Engineer: A helical tryptophan is the most distinctive residue at this site on our target, a DUF3243 domain-containing protein from Bacillota.

The target sequence is: MPEFSEVFRQQLTVLADKVRTMENLGMSNEGIAGVVTEVGDWLAREAEPRSAEQRLLKEMWQHASNQEQAQIATALIKLADRTVGRGVAK

The starting antibody Fv is: VH: QVQLQQPGAELVMPGASVKLSCKASGYTFTSYGMHWVKQRPGEGLEWIGEINPGIGNTNDNQKFKGKATLTVDKSSSTAYMQLSSLTSEDSAVYYCARGKPFGSGPHGIDYWGQGTSVTVSS VL: DIQMTQSPSSLSASLGGKVTITCKASQDINNFLAWYQHKPGKGPRLLIHYTSKLGPGIPSRFSGSGSGRDYSFSISNLEPVDIATYYCLQGNDGSTFGAGTKLELK

Backbone model:
């Protein structure tokens, strides 16, 4: 199992909760747009990341194209669901 | 709470340059892209470019290369657009607008300034 | 550069009715398309982003759809406050506005 900082595990829990309704839409345009929006807002909300994991994701996001950001967000939500014991929306 | 403050008007002479400002508040300035948009009287909206305030890179409309230069001042949370070699074609309203986190494209531009009316006098 | 062809250039419709506006891109824009409402003297207002996602506080009578190069935007149950010019904006590679659609009520 991945070992994350306690702060980052809490951050993943919050993200998973916020996007649960969007995951029910699956890979629809609305679902993807929602996930990208929530991840981007999470990374942008504070000037200083609260965890090393968040810092890495922020750096990746800053240099990513629109399509790359969608893929990072989707992958992150799958990780968040696995980490907090939730299934990935199909 | 998100606000983009622009001066209402600028009167400038042909051949001169002008530097338009856009003061941001209510959010983390360096975490969101900043876009600039032109509208001439009676015409539609035209995208000029965007800047990522966190790292300073820009993505500019080819049409405005050499005309518009985008910069930021992180310490004052202010974006700037300099228009050079002004002609009557540059008389327009210019908007700044906040884009997606970290400035990746104009998709989802969510907050707009009220615009600065630039008049290039004869 | 990506070109956006927006149709129609103007519309006239009745209160409570429905209108549909289209935008066609010169190449695939991968759903990176937004719709804006613009009224004179104000900054544009985001209605829809990523093809179909409603902006914050935007009522569900606004909708969007499409893929690839072909995108649609609709307003149902038209109200007087919907009198405005509407623009699509692609954000796949740089950005390009459509020419706009002026909506008037009969």
């Amino acid at each position: 199992m991945p070992e994350f900082s306690e702060v980052f595990r809490q951050q993943l829990t919050v993200l998973a909760d916020k996007v649960r309704t969007m995951e029910n839409l699956g890979m629809s345009n609305e679902g993807i747009a929602g996930v990208v929006t929530e991840v981007g807002d999470w990374l942008a909300r504070e000037a200083e990341p609260r965890s090393a994991e968040q810092r890495l994701l922020k750096e990746m996001w800053q240099h990513a194209s629109n399509q790359e950001q969608a893929q990072i967000a989707t992958a992150l939500i799958k990780l968040a669901d696995r980490t907090v014991g939730r299934g990935v929306a199909k | 709470q998100v606000q983009l403050q622009q001066p209402g008007a600028e009167l400038v002479m042909p051949g001169a340059s002008v530097k338009l400002s856009c003061k941001a508040s209510g959010y983390t300035f360096t975490s969101y892209g900043m876009h600039w948009v032109k509208q001439r009287p009676g015409e539609g909206l035209e995208w000029i470019g965007e800047i990522n305030p966190g790292i300073g890179n820009t993505n500019d409309n080819q049409k405005f290369k050499g005309k518009a230069t985008l910069t930021v001042d992180k310490s004052s949370s202010t974006a700037y657009m300099q228009l050079s070699s002004l002609t009557s074609e540059d008389s327009a309203v210019y908007y700044c607008a906040r884009g997606k986190p970290f400035g990746s494209g104009p998709h989802g531009i969510d907050y707009w300034g009220q615009g600065t009316s630039v008049t290039v006098s004869s | 550069d990506i070109q956006m062809t927006q149709s129609p250039s103007s519309l006239s419709a009745s209160l409570g009715g429905k209108v549909t506006i289209t935008c066609k891109a010169s190449q695939d824009i991968n759903n990176f398309l937004a719709w804006y409402q613009h009224k004179p003297g104000k900054g544009p207002r985001l209605l829809i982003h990523y093809t179909s996602k409603l902006g914050p506080g935007i009522p569900s009578r606004f909708s969007g759809s499409g893929s690839g190069r072909d995108y649609s935007f609709s307003i149902s149950n038209l109200e007087p406050v919907d009198i405005a010019t509407y623009y699509c904006l692609q954000g796949n590679d740089g950005s390009t506005f459509g020419a706009g659609t002026k909506l008037e009520l009969k």

Analyst: Every structure and outcome here is computed from modelled complexes, not measured. Numbering is sequential along each chain. Binder residues carry HC or LC, for heavy or light chain, and all others are the target's.

Engineer: Does the candidate with HC p.Thr28Ala and HC p.Lys100Leu gain or lose affinity against the start?

Analyst: It loses predicted affinity, so the start stays. HC Thr28 in CDR-H1 hydrogen-bonds to the Arg45 backbone and rests against Ala47, while HC Lys100 in CDR-H3 bonds to Asn66. Neither replacement side chain can hydrogen-bond, which may explain the loss, but the candidate cannot be placed reliably.

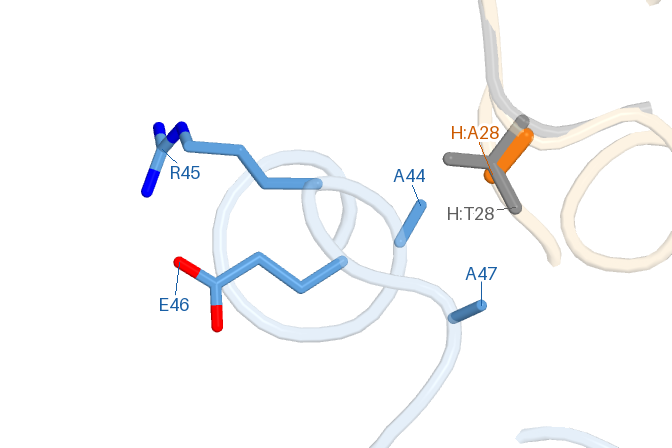
HC p.Thr28Ala laid onto the earlier pose, with the old side chain gray, the new one orange, and target Ala44 to Ala47 blue. Dashes in these pictures mark polar contacts in a single prediction; the text counts only contacts that most of the models share.

Engineer: Classify LC p.Gly91Glu as affinity-enhancing, affinity-reducing or neutral.

Analyst: Affinity-enhancing in the prediction, and it becomes the best design so far. This CDR-L3 position bonds to Asn66 through its backbone both before and after. The pose shifts: HC Asn57 meets His63, HC Pro106 meets Ala33, and the HC Gly105 backbone bonds to Thr37, while HC Thr28 lets go and HC Ser31 loses its bond to Ala44. The benefit seems indirect, since the glutamate side chain gains no contact itself.

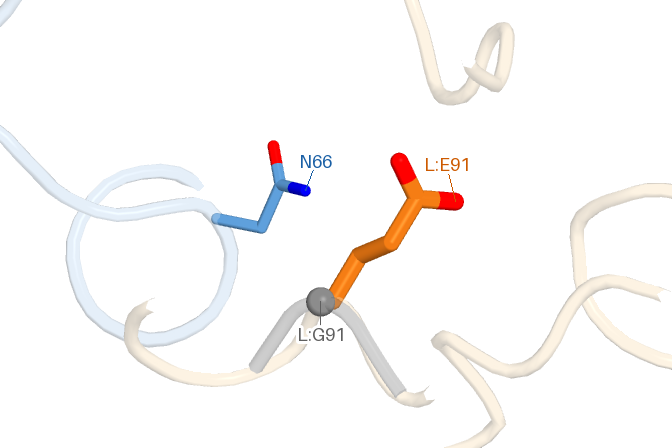
LC p.Gly91Glu beside target Asn66, with the old binder laid onto the new pose.

Engineer: Do HC p.Phe102Leu, HC p.Gly105Asn and LC p.Tyr50Glu make a poorer binder than that?

Analyst: Yes, a far poorer one is predicted, with no dependable pose. Beforehand, HC Phe102 in CDR-H3 lies against Ala44, Lys58, Trp61 and Gln62, HC Gly105 bonds to Thr37, and LC Tyr50 in CDR-L2 covers Asn29 and Ala33. Removing both rings plausibly costs packing, though no single change can be blamed.

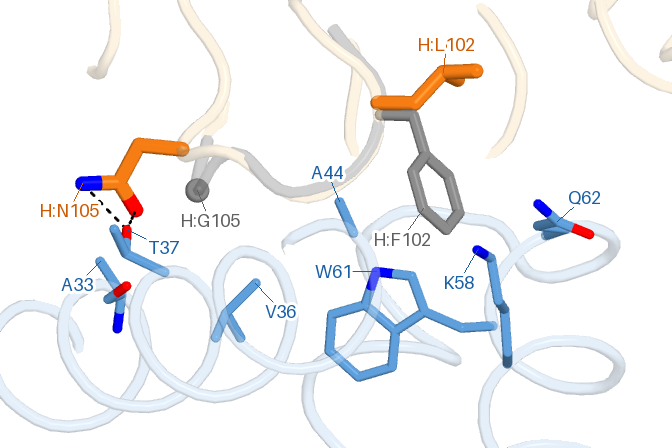
HC p.Gly105Asn and HC p.Phe102Leu near target Thr37, Ala44, Trp61 and Gln62.

Engineer: Tell me whether LC p.Lys53Thr with LC p.Asp93Thr gains or loses affinity.

Analyst: Neither; predicted affinity is about unchanged, and the pair is not kept. In CDR-L2, LC Lys53 has a salt bridge to Glu30, whereas threonine finds no lasting contact. In CDR-L3, LC Asp93 only grazes Ser65 and Gln67, whereas threonine settles against Gln67. The effects may cancel, or both may be small.

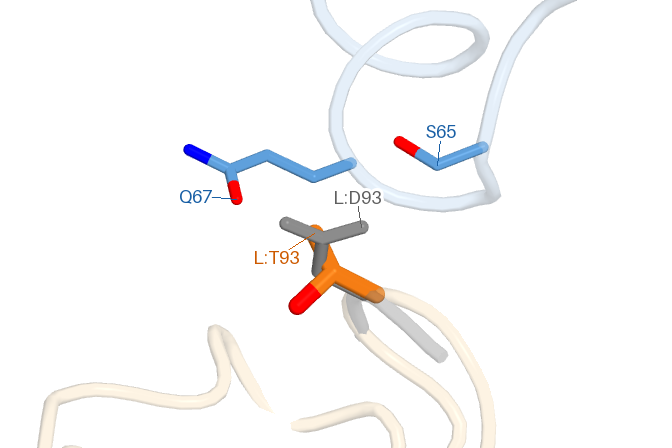
LC p.Asp93Thr beside target Ser65 and Gln67.

Engineer: How would you classify HC p.Phe102Tyr with HC p.Pro106Gly?

Analyst: Affinity-reducing, as modelled. HC Tyr102 merely brushes Trp61, giving up the phenylalanine's broad packing, and HC Gly106 loses proline's contact with Ala33. The Thr37 bond and Glu30 salt bridge also go. The added hydroxyl may fit badly, or glycine may loosen CDR-H3.

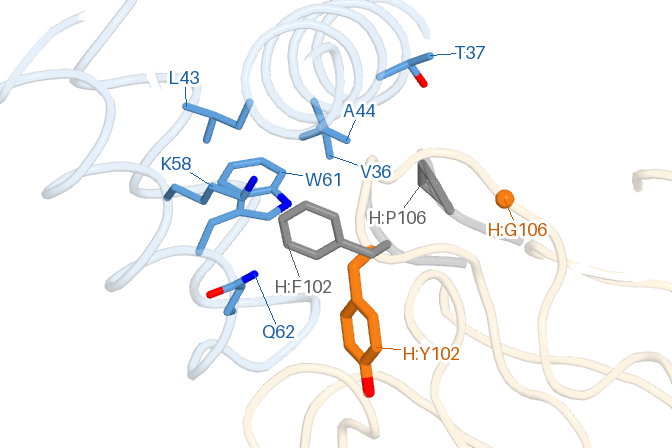
HC p.Phe102Tyr and HC p.Pro106Gly near target Val36, Thr37, Trp61 and Gln62.

Engineer: Is the HC p.Gly105Pro candidate a poorer binder than the best design so far?

Analyst: Yes, it is predicted to be poorer. Glycine's backbone hydrogen bond to Thr37 gives way to simple packing there. HC Pro106 moves from Ala33 to Asn66, and the Glu30 salt bridge breaks. Proline has no backbone NH and restricts the chain, so it probably reshapes the loop.

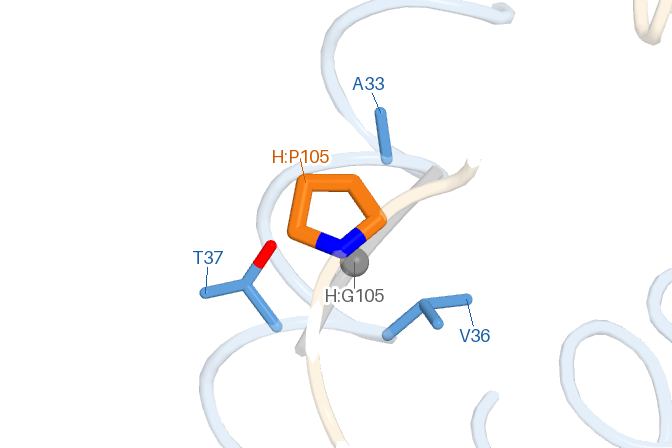
HC p.Gly105Pro beside target Ala33, Val36 and Thr37.

Engineer: Does combining HC p.Gly103Ser, HC p.Pro106Ile and LC p.Lys53Arg gain or lose affinity?

Analyst: It gains predicted affinity, and all three changes carry forward. HC Ile106 keeps the Ala33 contact, and LC Arg53 keeps the Glu30 salt bridge. In CDR-H3, HC Ser103 trades glycine's backbone bond with Asp41 for faint contact with Thr37, Gly40, Asp41 and Ala44, and HC Gly105 loses its Thr37 bond. These contacts do not explain the gain.

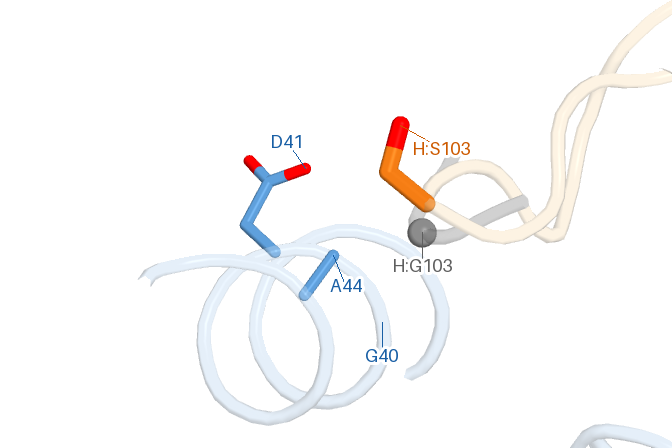
HC p.Gly103Ser beside target Gly40, Asp41 and Ala44.

Engineer: Classify HC p.Ser103Thr with LC p.Tyr50Lys against that design.

Analyst: Strongly affinity-reducing, by prediction. HC Thr103 sits more firmly on Gly40 and Asp41 than serine does. However, LC Tyr50 bonds to the Asn29 backbone and lies against Asn29 and Ala33, while lysine hardly reaches Asn29. Losing the tyrosine is the likelier cause, though it is not isolated here.

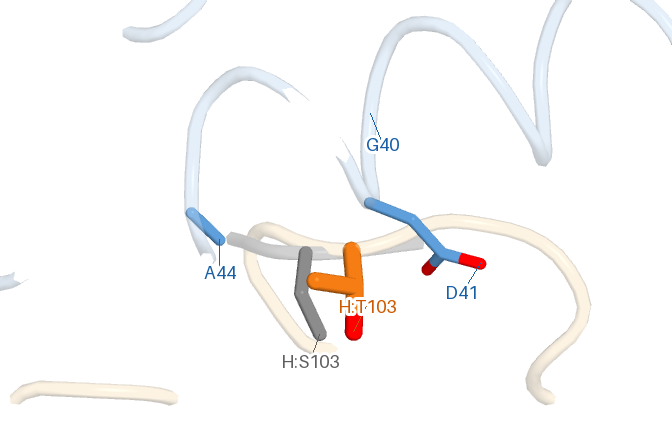
HC p.Ser103Thr beside target Gly40, Asp41 and Ala44.

Engineer: Do HC p.Ile55Ser, HC p.Ile106Pro and HC p.Asp110Asn give a poorer binder?

Analyst: Yes, a much poorer one is expected. HC Ile55 in CDR-H2 leans on Gln62, a contact the smaller serine loses. HC Pro106 keeps Ala33 and adds Val36, while HC position 110 in CDR-H3 has no stable target contact either way. New contacts from HC Asn57 to His63 and HC Ser103 to Ala44 do not compensate. Lost packing or an altered loop could be responsible.

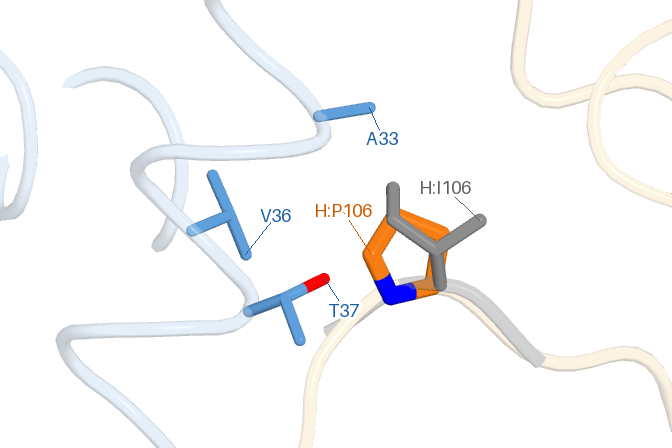
HC p.Ile106Pro beside target Ala33, Val36 and Thr37.

Engineer: Tell me whether HC p.Phe102Ile with HC p.Ser103Tyr gains or loses affinity.

Analyst: It gains computed affinity and becomes the best design so far. Where serine made only glancing contact, HC Tyr103 takes over the surface that HC Phe102 covered: Leu43, Ala44, Lys58, Trp61 and Gln62. It also hydrogen-bonds to Gln62 and, through its backbone, to Trp61. HC Ile102 stays against Gln62. The ring in effect moves along one position, and combining packing with polar bonds probably suits this partly hydrophobic patch, though the credit belongs to the pair.

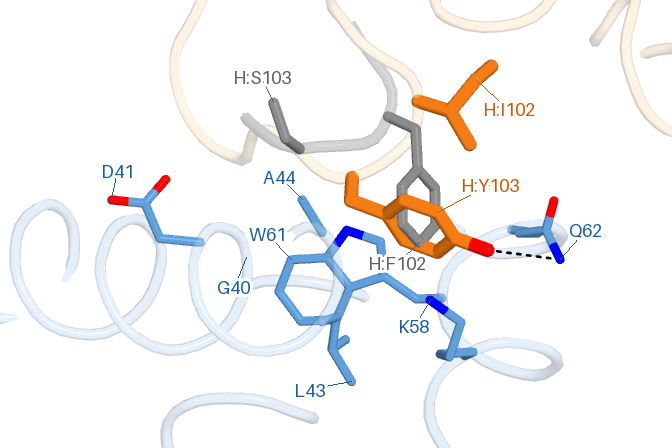
HC p.Ser103Tyr and HC p.Phe102Ile among target Leu43, Ala44, Lys58, Trp61 and Gln62.

Engineer: Is HC p.Lys100Arg with HC p.Ser104Thr enhancing, reducing or neutral?

Analyst: It is predicted to reduce affinity. HC Lys100 bonds to Asn66 and Gln69; arginine bonds to and lies against Asn66, but swaps Gln69 for the Ala64 backbone. In the same loop, HC Ser104 skims Trp61 and Gln69, and threonine also skims Val36 and Thr37. Lysine's compact tip may fit between the amides better, or the threonine may crowd the loop.

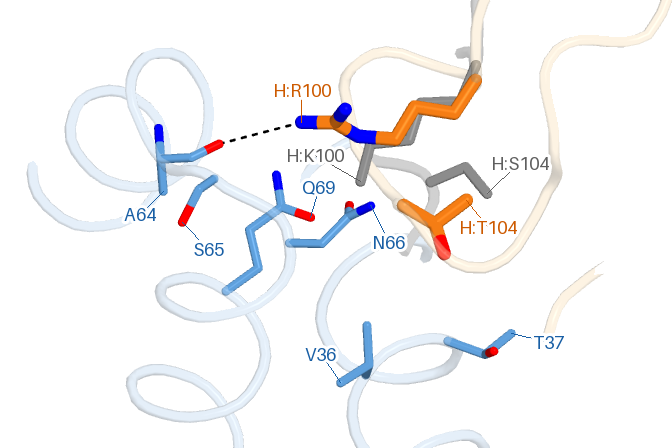
HC p.Lys100Arg and HC p.Ser104Thr near target Thr37, Ala64, Asn66 and Gln69.

Engineer: Does HC p.Ile106Phe make a poorer binder?

Analyst: Yes, poorer in the prediction. Phenylalanine keeps isoleucine's contact with Ala33 and adds Val36, so the contacts alone do not explain it. The ring may be an awkward shape for this helix face.

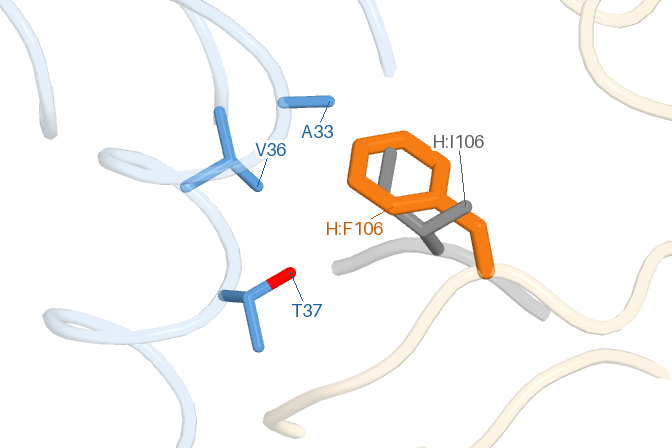
HC p.Ile106Phe beside target Ala33, Val36 and Thr37.

Engineer: Does HC p.Lys100Asn gain or lose affinity?

Analyst: It loses a great deal of predicted affinity. Lysine's bonds to Asn66 and Gln69 dwindle to a faint touch on Asn66. HC Ile55 also leaves Gln62, and new packing on Gly40, Ala70 and Asn29 does not make up for it. Asparagine can hydrogen-bond too, so it probably lacks the necessary reach or charge.

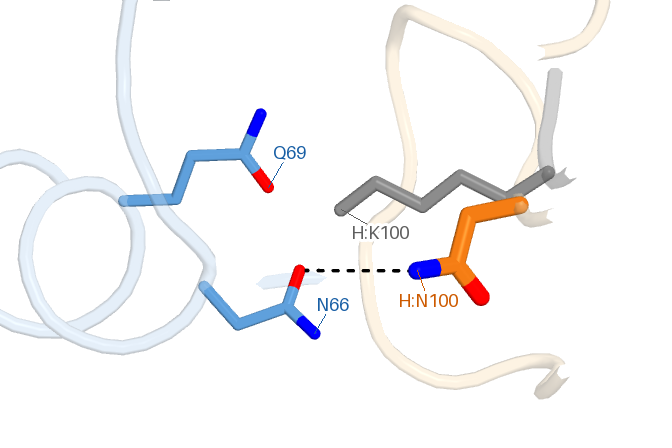
HC p.Lys100Asn beside target Asn66 and Gln69.

Engineer: Classify HC p.Ile102Gly with HC p.Ile106Pro.

Analyst: Sharply affinity-reducing, as computed. HC Gly102 exchanges packing on Gln62 for a backbone bond to Trp61, and HC Pro106 still meets Ala33. The unchanged HC Tyr103 picks up Gly40 but loses Leu43 and Trp61, including its backbone bond. That suggests one or both isoleucines help position the tyrosine.

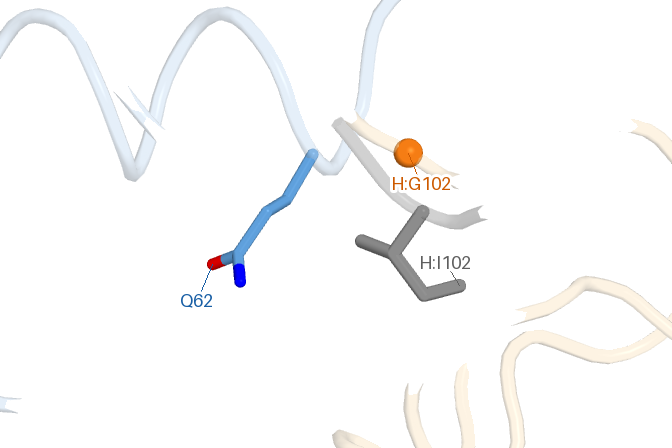
HC p.Ile102Gly beside target Gln62.

Engineer: Is the candidate with HC p.Ile106Leu and LC p.Tyr50Ile a poorer binder?

Analyst: Yes, it is predicted to be far poorer. HC Leu106 keeps Ala33 and adds Val36, but LC Ile50 only grazes Asn29 and Ala33, without tyrosine's bond to the Asn29 backbone. LC Phe32 gains Ala70, while HC Lys100 loses its Asn66 bond. The missing hydrogen bonds plausibly outweigh the extra packing.

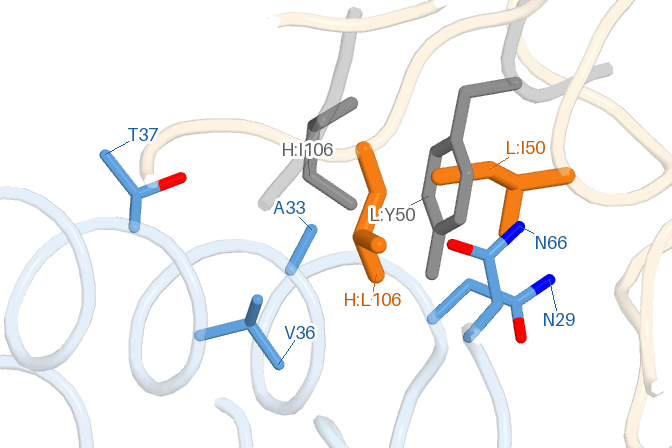
HC p.Ile106Leu and LC p.Tyr50Ile near target Asn29, Ala33, Val36 and Asn66.

Engineer: Tell me whether HC p.Ile102Gly with HC p.Tyr103Gly gains or loses affinity.

Analyst: Predicted affinity falls steeply. The packing and hydrogen bonds around Trp61 and Gln62 vanish, leaving both glycines with only marginal contact. The pose shifts, bringing HC Thr28 and HC Ser31 back to the target while HC Ile55 and HC Asn57 lose their packing and HC Lys100 loses its Asn66 bond. Without these side chains, the loop appears to lose its anchor.

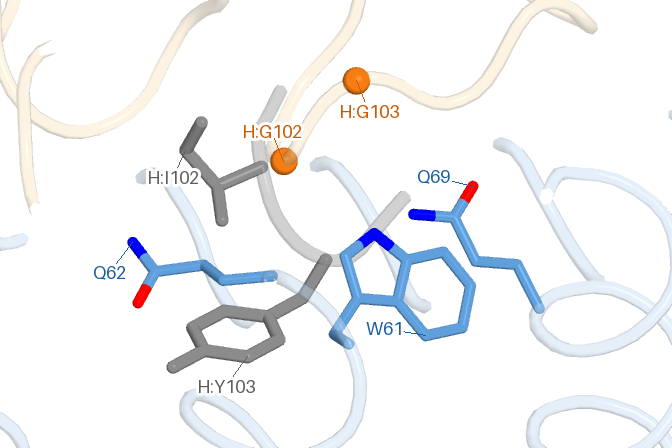
HC p.Tyr103Gly and HC p.Ile102Gly near target Trp61, Gln62 and Gln69, with the old binder laid onto the new pose.

Engineer: How would you classify LC p.Tyr50Leu?

Analyst: Strongly affinity-reducing in the prediction. Leucine rests on Asn29 and bonds to it through its own backbone, but tyrosine's Ala33 contact and bond to the Asn29 backbone are gone. HC Lys100 now lies against Asn66 without bonding, and new backbone bonds from HC Ile102 to Trp61 and Gln69 do not rescue it. This change isolates the tyrosine, and suggests that hydrophobic bulk cannot replace its ring and hydroxyl.

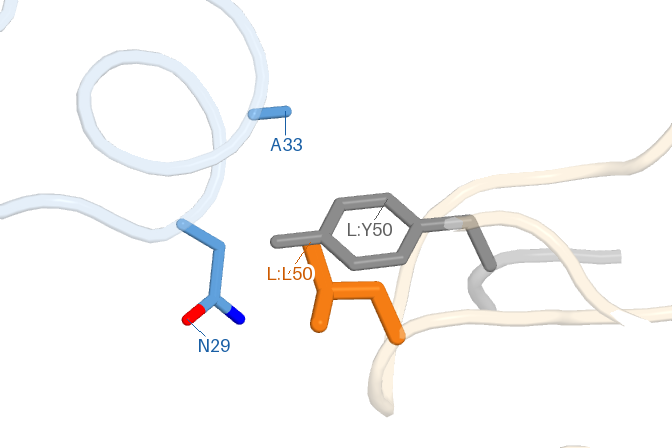
LC p.Tyr50Leu beside target Asn29 and Ala33.

Engineer: Which design is best overall?

Analyst: The one carrying LC p.Gly91Glu, LC p.Lys53Arg, HC p.Phe102Ile, HC p.Gly103Tyr and HC p.Pro106Ile relative to the start. It is predicted to bind far better than the start, with moderate confidence in the interface.

Its sequence is: VH: QVQLQQPGAELVMPGASVKLSCKASGYTFTSYGMHWVKQRPGEGLEWIGEINPGIGNTNDNQKFKGKATLTVDKSSSTAYMQLSSLTSEDSAVYYCARGKPIYSGIHGIDYWGQGTSVTVSS VL: DIQMTQSPSSLSASLGGKVTITCKASQDINNFLAWYQHKPGKGPRLLIHYTSRLGPGIPSRFSGSGSGRDYSFSISNLEPVDIATYYCLQENDGSTFGAGTKLELK

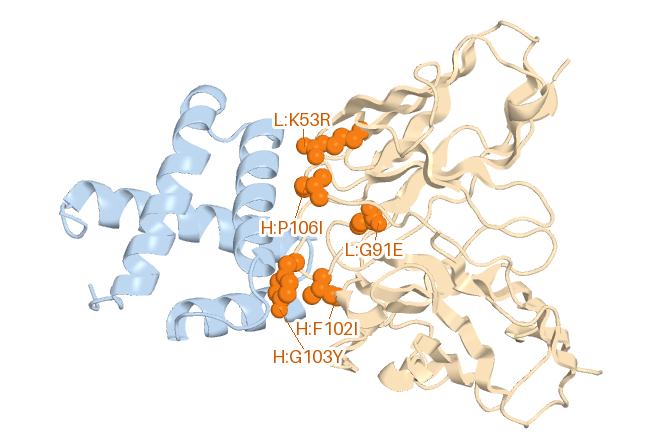
The whole final complex, with the target pale blue, the binder pale orange, and side chains that differ from the start as orange spheres.

Engineer: What does this target want from a binder?

Analyst: The predictions favor an aromatic ring on the patch formed by Leu43, Ala44, Lys58, Trp61 and Gln62, best supplied here by HC Tyr103 with HC Ile102 beside it. HC Asn52, HC Ile55 and HC Asn57 support it around Gln62 and His63.

Around Asn66, Gln67 and Gln69, they favor hydrogen bonds, from the long HC Lys100, from LC Asn92 and from the backbone of LC Glu91. At Asn29 and Ala33, they favor LC Tyr50, flanked by LC Asn31 and the branched, hydrophobic HC Ile106.

They argue against replacing LC Tyr50, shortening HC Lys100, putting proline at HC position 105 or enlarging HC Ile106 to phenylalanine. Combinations that strip CDR-H3 side chains down to glycine also fare badly. Added contacts, such as those to Val36, do not by themselves bring better predicted binding.